The target is the UPF0270 protein H744_2c0555 from Gammaproteobacteria, and the sequence used here may be one domain of it.

Target sequence: MNIPWQDIDPETLTNLIEHFVLREGTDYGERELSLAAKVARVRQQLESGEAVIVYSELHETIDIKSKRQLGHR

Starting design, a 94-residue minibinder: SNPFAGLSKEERYAEAFRIADEARKRGGSSPEFADLLTNFEVLVSFARHALSNKEIVERFRRRQLGRLEEKIKTGNFSEEEKRVLRLNIEFLKQ

The two are predicted to dock like this:
Amino acid sequence: MNIPWQDIDPETLTNLIEHFVLREGTDYGERELSLAAKVARVRQQLESGEAVIVYSELHETIDIKSKRQLGHR
Amino acid sequence: SNPFAGLSKEERYAEAFRIADEARKRGGSSPEFADLLTNFEVLVSFARHALSNKEIVERFRRRQLGRLEEKIKTGNFSEEEKRVLRLNIEFLKQ
Repeated sequence: MNIPWQDIDPETLTNLIEHFVLREGTDYGERELSLAAKVARVRQQLESGEAVIVYSELHETIDIKSKRQLGHR
Repeated sequence: SNPFAGLSKEERYAEAFRIADEARKRGGSSPEFADLLTNFEVLVSFARHALSNKEIVERFRRRQLGRLEEKIKTGNFSEEEKRVLRLNIEFLKQ
């Protein structure tokens, strides 16, 4: 189920992005960047449409998926 | 009792966010609890601002309610965490 990022309060959207980044924070790839920089990158991806917010019933969580992860190029 | 009784709509939203924020700050919670809190906050925000499709909001609310009720029964949560999840359920039931 897709959740338009535009329908989420900006403060709540920031909290969601931070949660996503921290949940993925054991991921080694972005450890050189600050939390704020990682959050800004994800926000830009959402605003450009390169990423979308989804609720996954299978994984029972809200997730942020890129077009690549959704099989789009 | 119901902490949302007697509150205005805006006060209800503020109280729900406050309870979730306090629970997150306590620390020591499972990733599953953190995910449930985040899902709840997104739902509340989406419901508050969804101008165009009440049916999508209602579907999201019903799914989140069912999920919370199931996870309280099956999850590894402290009694304090369960209390917070029950408050989230109370808010969503109206």

The site combines a loop near the target's N-terminus, a helix and a strand edge. Target I3, L16 and I62 offer nonpolar surface, while D7, D9, E57 and E60 supply negative charge and H19 and R23 offer polar partners on the helix. The binder starts out meeting this surface with its helices 2 and 3. All structures, and all gains, losses and ties described here, are computed estimates rather than measurements.

## Candidate 1: V42A, S45A, F46L

All three edits shrink side chains on binder helix 2. V42 rests against target L16 and I62, S45 hydrogen-bonds to the side chain and backbone of target D9 and touches T12, and F46 lies against target I3, P4 and D7.

Against the starting design, the prediction comes back worse. No reliable pose emerges, so there are no new contacts to read. Lost nonpolar bulk and the missing serine hydroxyl are both plausible causes. The starting design remains the incumbent.

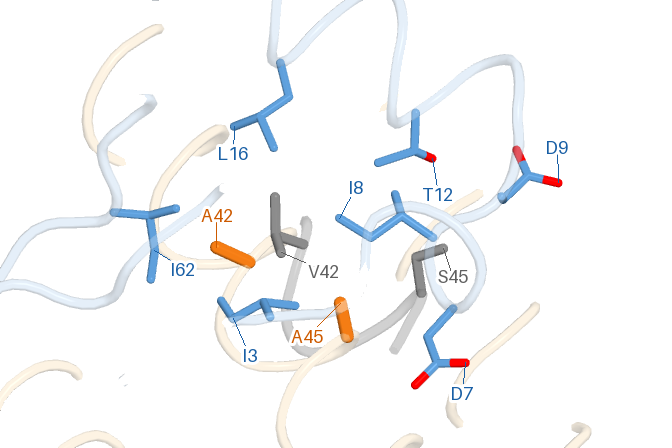
Binder edits V42A and S45A near target D9, T12, L16 and I62, with old side chains in gray, new ones in orange and target residues in blue. Each close-up shows one of several predicted models, with close polar atoms joined by dashes; the description keeps to bonds found in a majority of the models.

## Candidate 2: S45Q, F46K

Binder S45, the partner of target D9, becomes a longer amide. Binder F46, which covers target I3, P4 and D7, becomes a flexible cation.

A quick pass suggests that the pair badly hurts predicted binding, and the binder cannot be placed with confidence. Lysine might seem suited to an acidic loop, but it probably substitutes poorly for a ring against isoleucine and proline. Glutamine may also be too long for the serine's place. Neither edit is kept.

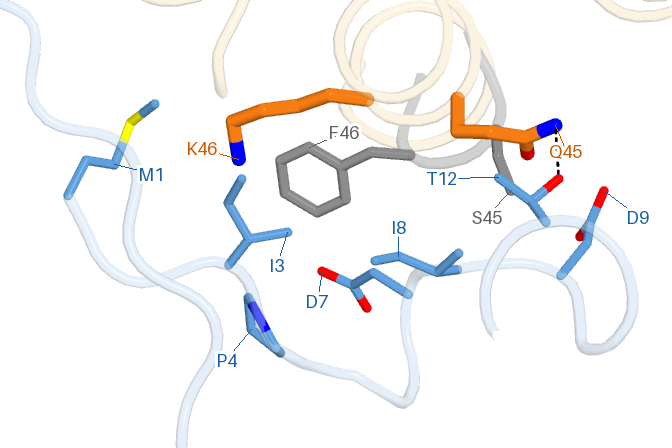
Binder edits S45Q and F46K beside target I3, P4, D7, D9 and T12.

## Candidate 3: A34S, Q64R

Binder A34 on helix 2 only grazes target H19, and binder Q64 on helix 3 only grazes target Y55.

With these edits, predicted binding is essentially unaffected. S34 keeps the same marginal contact, and R64 finds no lasting partner. Both positions appear to contribute little in this design, and the incumbent stands.

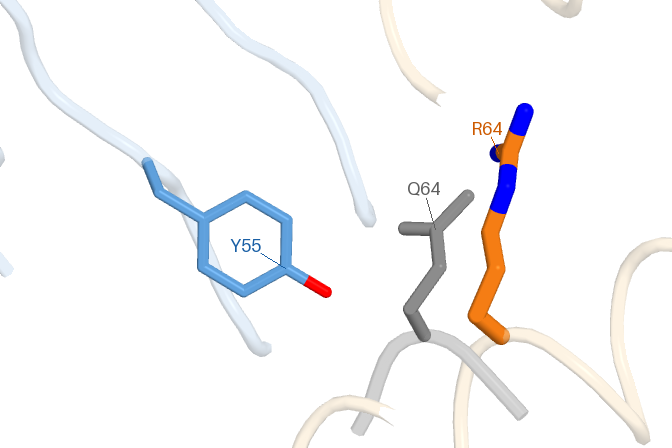
Binder edit Q64R beside target Y55.

## Candidate 4: V42W, R48F, R67N

Binder V42 sits on target L16 and I62. Binder R48 and R67 form salt bridges with target D9 and E60, respectively.

The combination seems to diminish predicted affinity sharply, and it yields no trustworthy pose. Tryptophan may be too large for the valine's space, and phenylalanine cannot replace a charge pair with target D9. The individual effects cannot be separated, and all three edits are dropped.

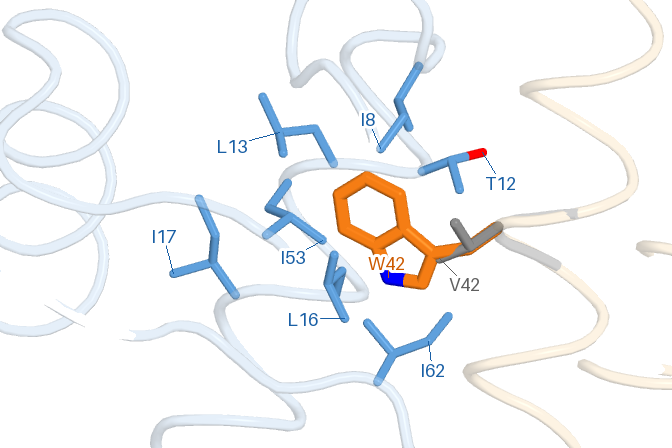
Binder edit V42W, laid onto the earlier design's pose, among target I8, T12, L16 and I62.

## Candidate 5: A34G, F46Y, K71I

Binder A34 brushes target H19, binder F46 covers target I3, P4 and D7, and binder K71 on helix 3 has no regular partner.

This variant's modelled engagement with the target likely remains steady. Y46 covers the same residues as the phenylalanine, G34 stays marginal, and I71 makes no stable contact. Binder N39 gains a hydrogen bond to the backbone of target E60, without net benefit. The loop seems to accept either aromatic ring. The incumbent is unchanged.

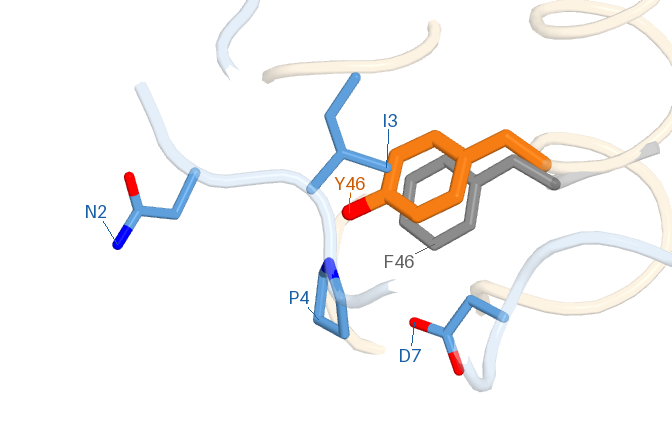
Binder edit F46Y against target I3, P4 and D7.

## Candidate 6: R67S

Binder R67 on helix 3 lies along target E60 and forms a salt bridge with it. The edit substitutes a short, neutral side chain.

Logged against the incumbent, R67S is predicted to be far better. S67 hydrogen-bonds to target E60, binder N39 bonds to that residue's backbone, and binder R59 settles against target M1. Binder D21 also comes near the like-charged target E11.

Removing the long arginine may let the binder seat better along the strand edge, outweighing the lost salt bridge. The N39 bond is unlikely to be the whole explanation, since it also appears in candidate 5. R67S is carried forward.

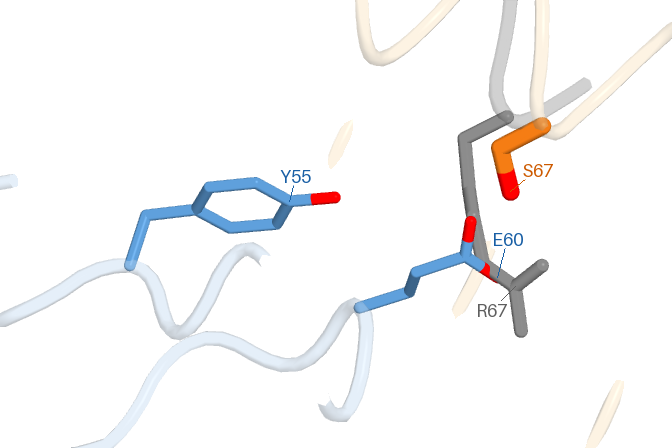
Binder edit R67S beside target Y55 and E60.

## Candidate 7: D35E, S67A

Binder D35 on helix 2 hydrogen-bonds to target H19 and pairs with target R23. Binder S67 hydrogen-bonds to target E60.

On a quick pass, the pair looks neutral for predicted binding. E35 keeps the salt bridge and now rests against target H19, while A67 hardly reaches target E60. Binder D21 moves away from target E11, and binder V42 loses touch with target I3. Unless these effects cancel, small size probably matters more at position 67 than the hydroxyl does. The incumbent stays.

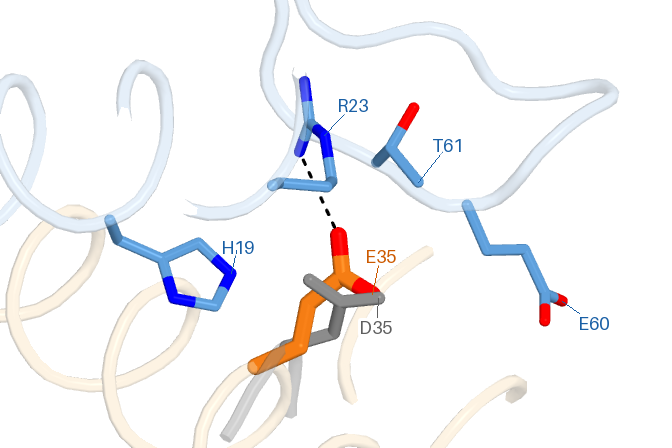
Binder edit D35E near target H19, R23 and T61.

## Candidate 8: P31Q, T38M, H49R

These edits run along binder helix 2. P31 has no steady partner, T38 touches target L16 and H19, and H49 lies against target D7 and D9, hydrogen-bonding to the latter.

For this set, predicted binding improves. Q31 reaches target R23, M38 spreads across target N15, L16 and H19, and R49 lies along target D7, I8 and D9. Binder L51 picks up target D7, and binder D21 no longer sits close to target E11. Packing is lost between binder R24 and target N15, and between binder V42 and target I3.

The longer side chains plausibly cover more of the target's helix and loop, though no single edit can take the credit. All three enter the incumbent.

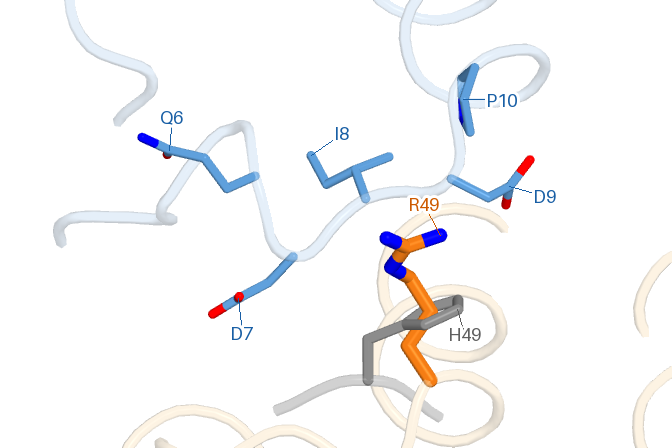
Binder edit H49R along target D7, I8 and D9.

## Candidate 9: Q64L

In the incumbent, binder Q64 now both rests against target Y55 and hydrogen-bonds to it. Leucine has a similar size but no polar group.

Q64L seems to leave predicted affinity intact. L64 still meets the tyrosine. Binder F17 and K71 gain contact with target T12 and E60, respectively, while binder L51 lets go of target D7. The hydrogen bond appears dispensable when the packing is preserved. Q64 stays.

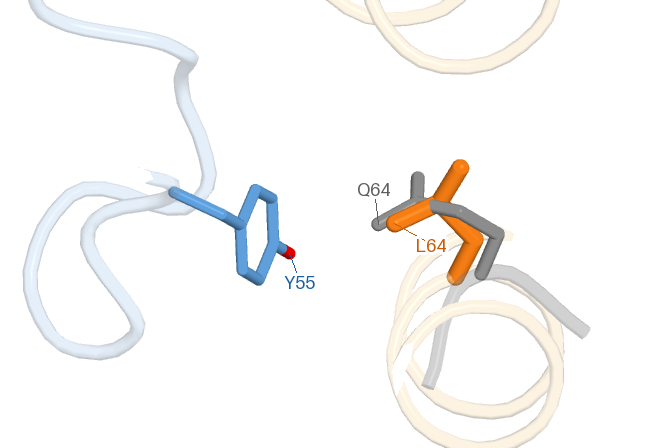
Binder edit Q64L against target Y55.

## Candidate 10: R49A

Binder R49, which runs along target D7, I8 and D9, is cut back to a methyl group.

The variant's computed engagement likely holds level. A49 touches only target D7, and binder L51 loses that residue. Meanwhile binder F17, V42 and F46 gain packing with target T12, I3 and P4, respectively, which may compensate. The arginine is evidently not essential, hinting that candidate 8 owes more to its other edits. The incumbent keeps R49.

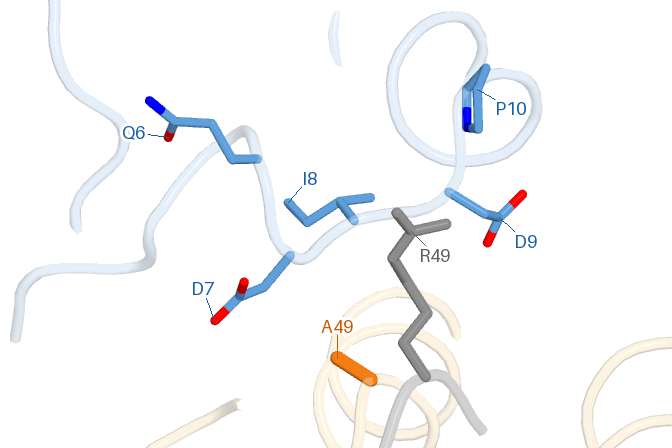
Binder edit R49A beside target D7, I8 and D9.

## Candidate 11: N39T, F46Y, R49F

Binder N39 on helix 2 hydrogen-bonds to the backbone of target E60 and leans on target I62. Binder F46 now touches target I3, D7 and I8, and binder R49 spans target D7 through D9.

Set against the incumbent, the prediction is worse. T39 bonds to the backbone of target I62 instead, and touches target Y55 and I62. Y46 loses target I8, F49 retains only target D9, and binder D35 parts from target T61.

Tyrosine at 46 and alanine at 49 are tolerated in earlier candidates, so suspicion falls on N39T, although a phenyl ring beside the acidic loop could also cost something. None is kept.

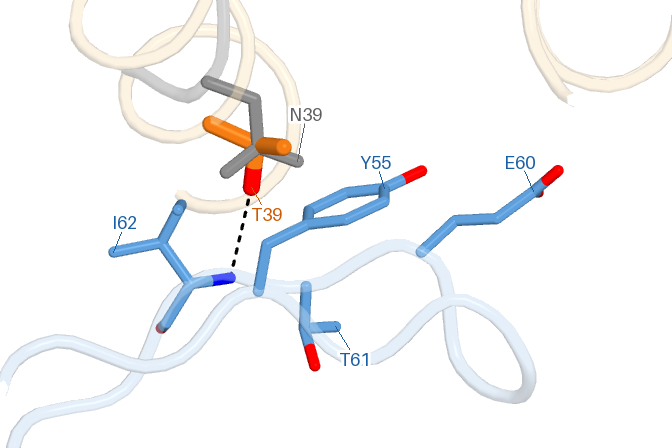
Binder edit N39T near target Y55, E60, T61 and I62.

## Candidate 12: F17Y, R24Q, N39A

On binder helix 1, F17 skims target T12, and R24 skims target N15 and H19. The third edit removes the amide that links binder N39 to the backbone of target E60.

A quick look indicates heavy damage to predicted binding. Y17 and Q24 have no persistent contacts, and A39 scarcely reaches target I62. Binder Q64 loses its bond to target Y55. New interactions of binder E41 with target T12 and binder R49 with target D9 do not compensate. Losing the backbone bond is a likely cause, but the helix 1 edits may share the blame. The incumbent holds.

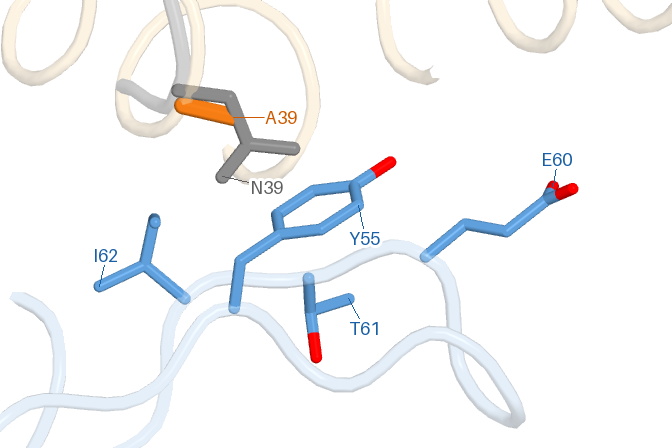
Binder edit N39A facing target E60, T61 and I62.

## Candidate 13: R59W

Binder R59 on helix 3 lies against target M1. The edit exchanges its charge for a broad aromatic ring.

As for the effect, expected binding is about the same. W59 touches target M1, Y55 and E57, and binder S52 gains a hydrogen bond to target D7. The contacts do not explain why this wider coverage brings no benefit. R59 is retained.

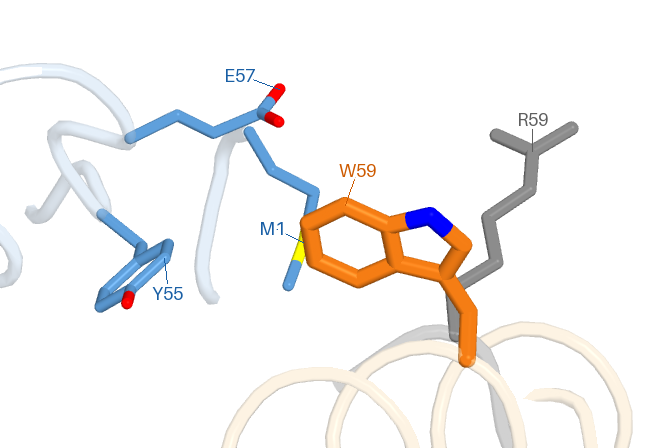
Binder edit R59W among target M1, Y55 and E57.

## Candidate 14: R24Y, Q64H

Binder R24 makes only glancing contact with target N15 and H19. Binder Q64 holds target Y55 through packing and a hydrogen bond.

The pair seems to reduce computed affinity greatly, and the pose shifts. H64 bonds to target E60 in place of Y55, while Y24 just reaches target R23. Binder F17, E41 and L43 find new packing, but binder D35 leaves target T61 and binder F60 leaves target M1.

Candidate 9 gives up the Y55 hydrogen bond harmlessly, so the shifted pose is the likelier problem. Either new ring could cause it, and both edits are dropped.

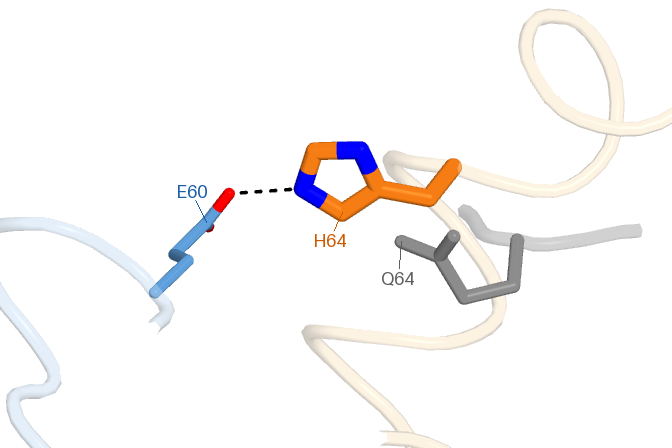
Binder edit Q64H beside target E60, with the old binder laid onto the new pose.

## Candidate 15: F17L, K25R

Both edits lie on binder helix 1, where F17 lightly touches target T12 and K25 lightly touches target N15.

The variant's predicted engagement likely strengthens. R25 hydrogen-bonds to target N15, while L17 only brushes target D9 and T12. On helix 2, binder V42 gains target I3, binder F46 gains target P4, and binder R49 forms a salt bridge with target D9. Binder L51 loses target D7.

Arginine may reach the target's amide more readily than lysine, and the smaller leucine may let helix 2 settle against the loop. Neither effect is isolated, and both edits are carried forward.

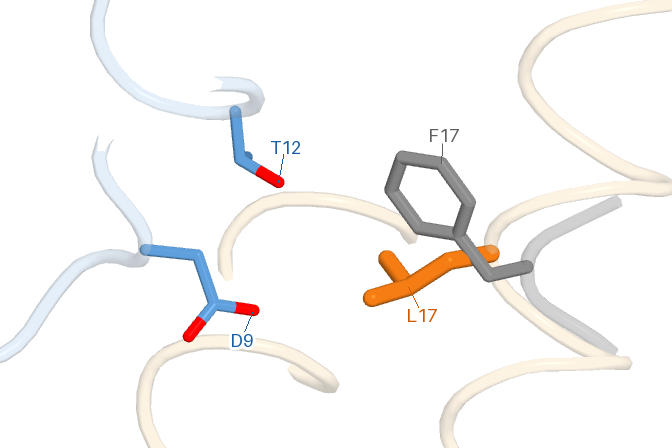
Binder edit F17L near target D9 and T12.

## Candidate 16: Q31F, N39Q, F60Y

Binder Q31 rests on target R23, and binder N39 bonds to the backbone of target E60 while touching I62. Binder F60 on helix 3 sits against target M1, I3 and Y55.

Relative to the incumbent, this entry is predicted to be worse. F31 has no steady partner, whereas Q39 and Y60 keep their predecessors' contacts. Elsewhere, binder D35 loses target T61, binder V42 loses target I3, and binder Q64 loses its bond to target Y55. The lost R23 contact may matter, or extra bulk at 39 or 60 may nudge neighbours out of place. The edits are not kept.

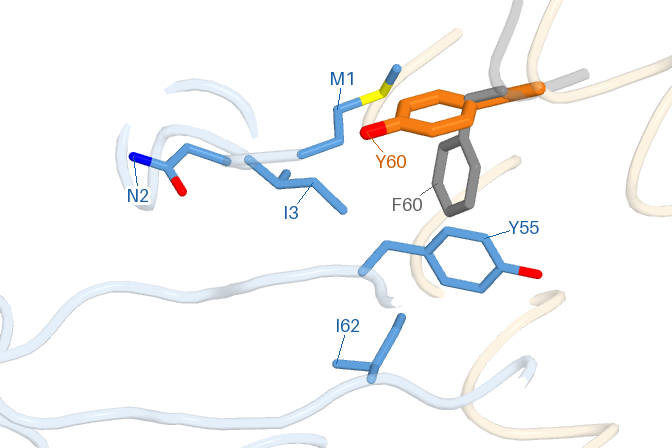
Binder edit F60Y among target M1, I3, Y55 and I62.

## The final design

The best design overall is candidate 15, which carries F17L, K25R, P31Q, T38M, H49R and R67S. It is predicted to be far better than the start, and its interface is modelled with confidence.

Final sequence: SNPFAGLSKEERYAEALRIADEARRRGGSSQEFADLLMNFEVLVSFARRALSNKEIVERFRRRQLGSLEEKIKTGNFSEEEKRVLRLNIEFLKQ

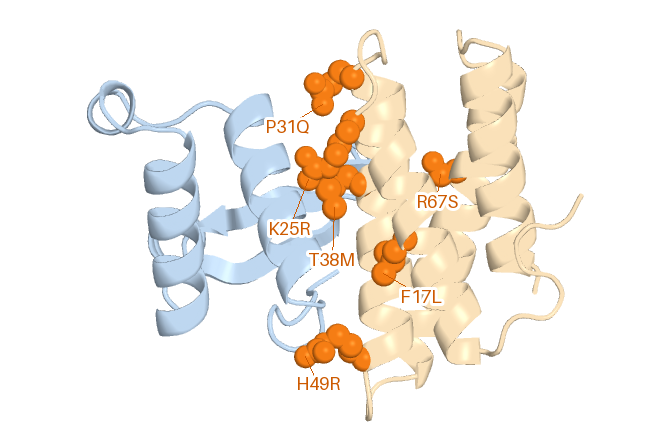
The whole final complex, with the target in pale blue, the binder in pale orange and side chains that differ from the start as orange spheres.

## What this target wants

The predictions favor an interface carried by binder helix 2. At its centre are a modest nonpolar side chain at 42, against target I3, L16 and I62, and an aromatic ring at 46 on the target's N-terminal loop. Polar anchors flank them: binder S45 and R48 hold target D9, and an acid at binder 35 pairs with target R23. Asparagine at binder 39 appears well sized for the target's strand backbone. Every variant replacing it fares worse, though always alongside other edits.

On binder helix 3, the clearest preference is a small residue at 67, opposite target E60. Binder F60 covers target M1, I3 and Y55, and either glutamine or leucine at 64 serves against that tyrosine. Along the target's helix, the predictions favor designs with binder Q31 and M38, and with R25 accompanied by L17, each supported only as part of a group. Binder positions 49 and 59 are more forgiving, accepting alanine and tryptophan, respectively.

The predictions disfavor combinations that shrink or greatly enlarge binder 42, remove the ring at 46, strip target D9 of its partners at 45 or 48, or put rings at both 24 and 64. Extra contact is no guarantee of progress: a broader side chain at 59 changes little, while giving up a salt bridge at 67 brings a large predicted gain.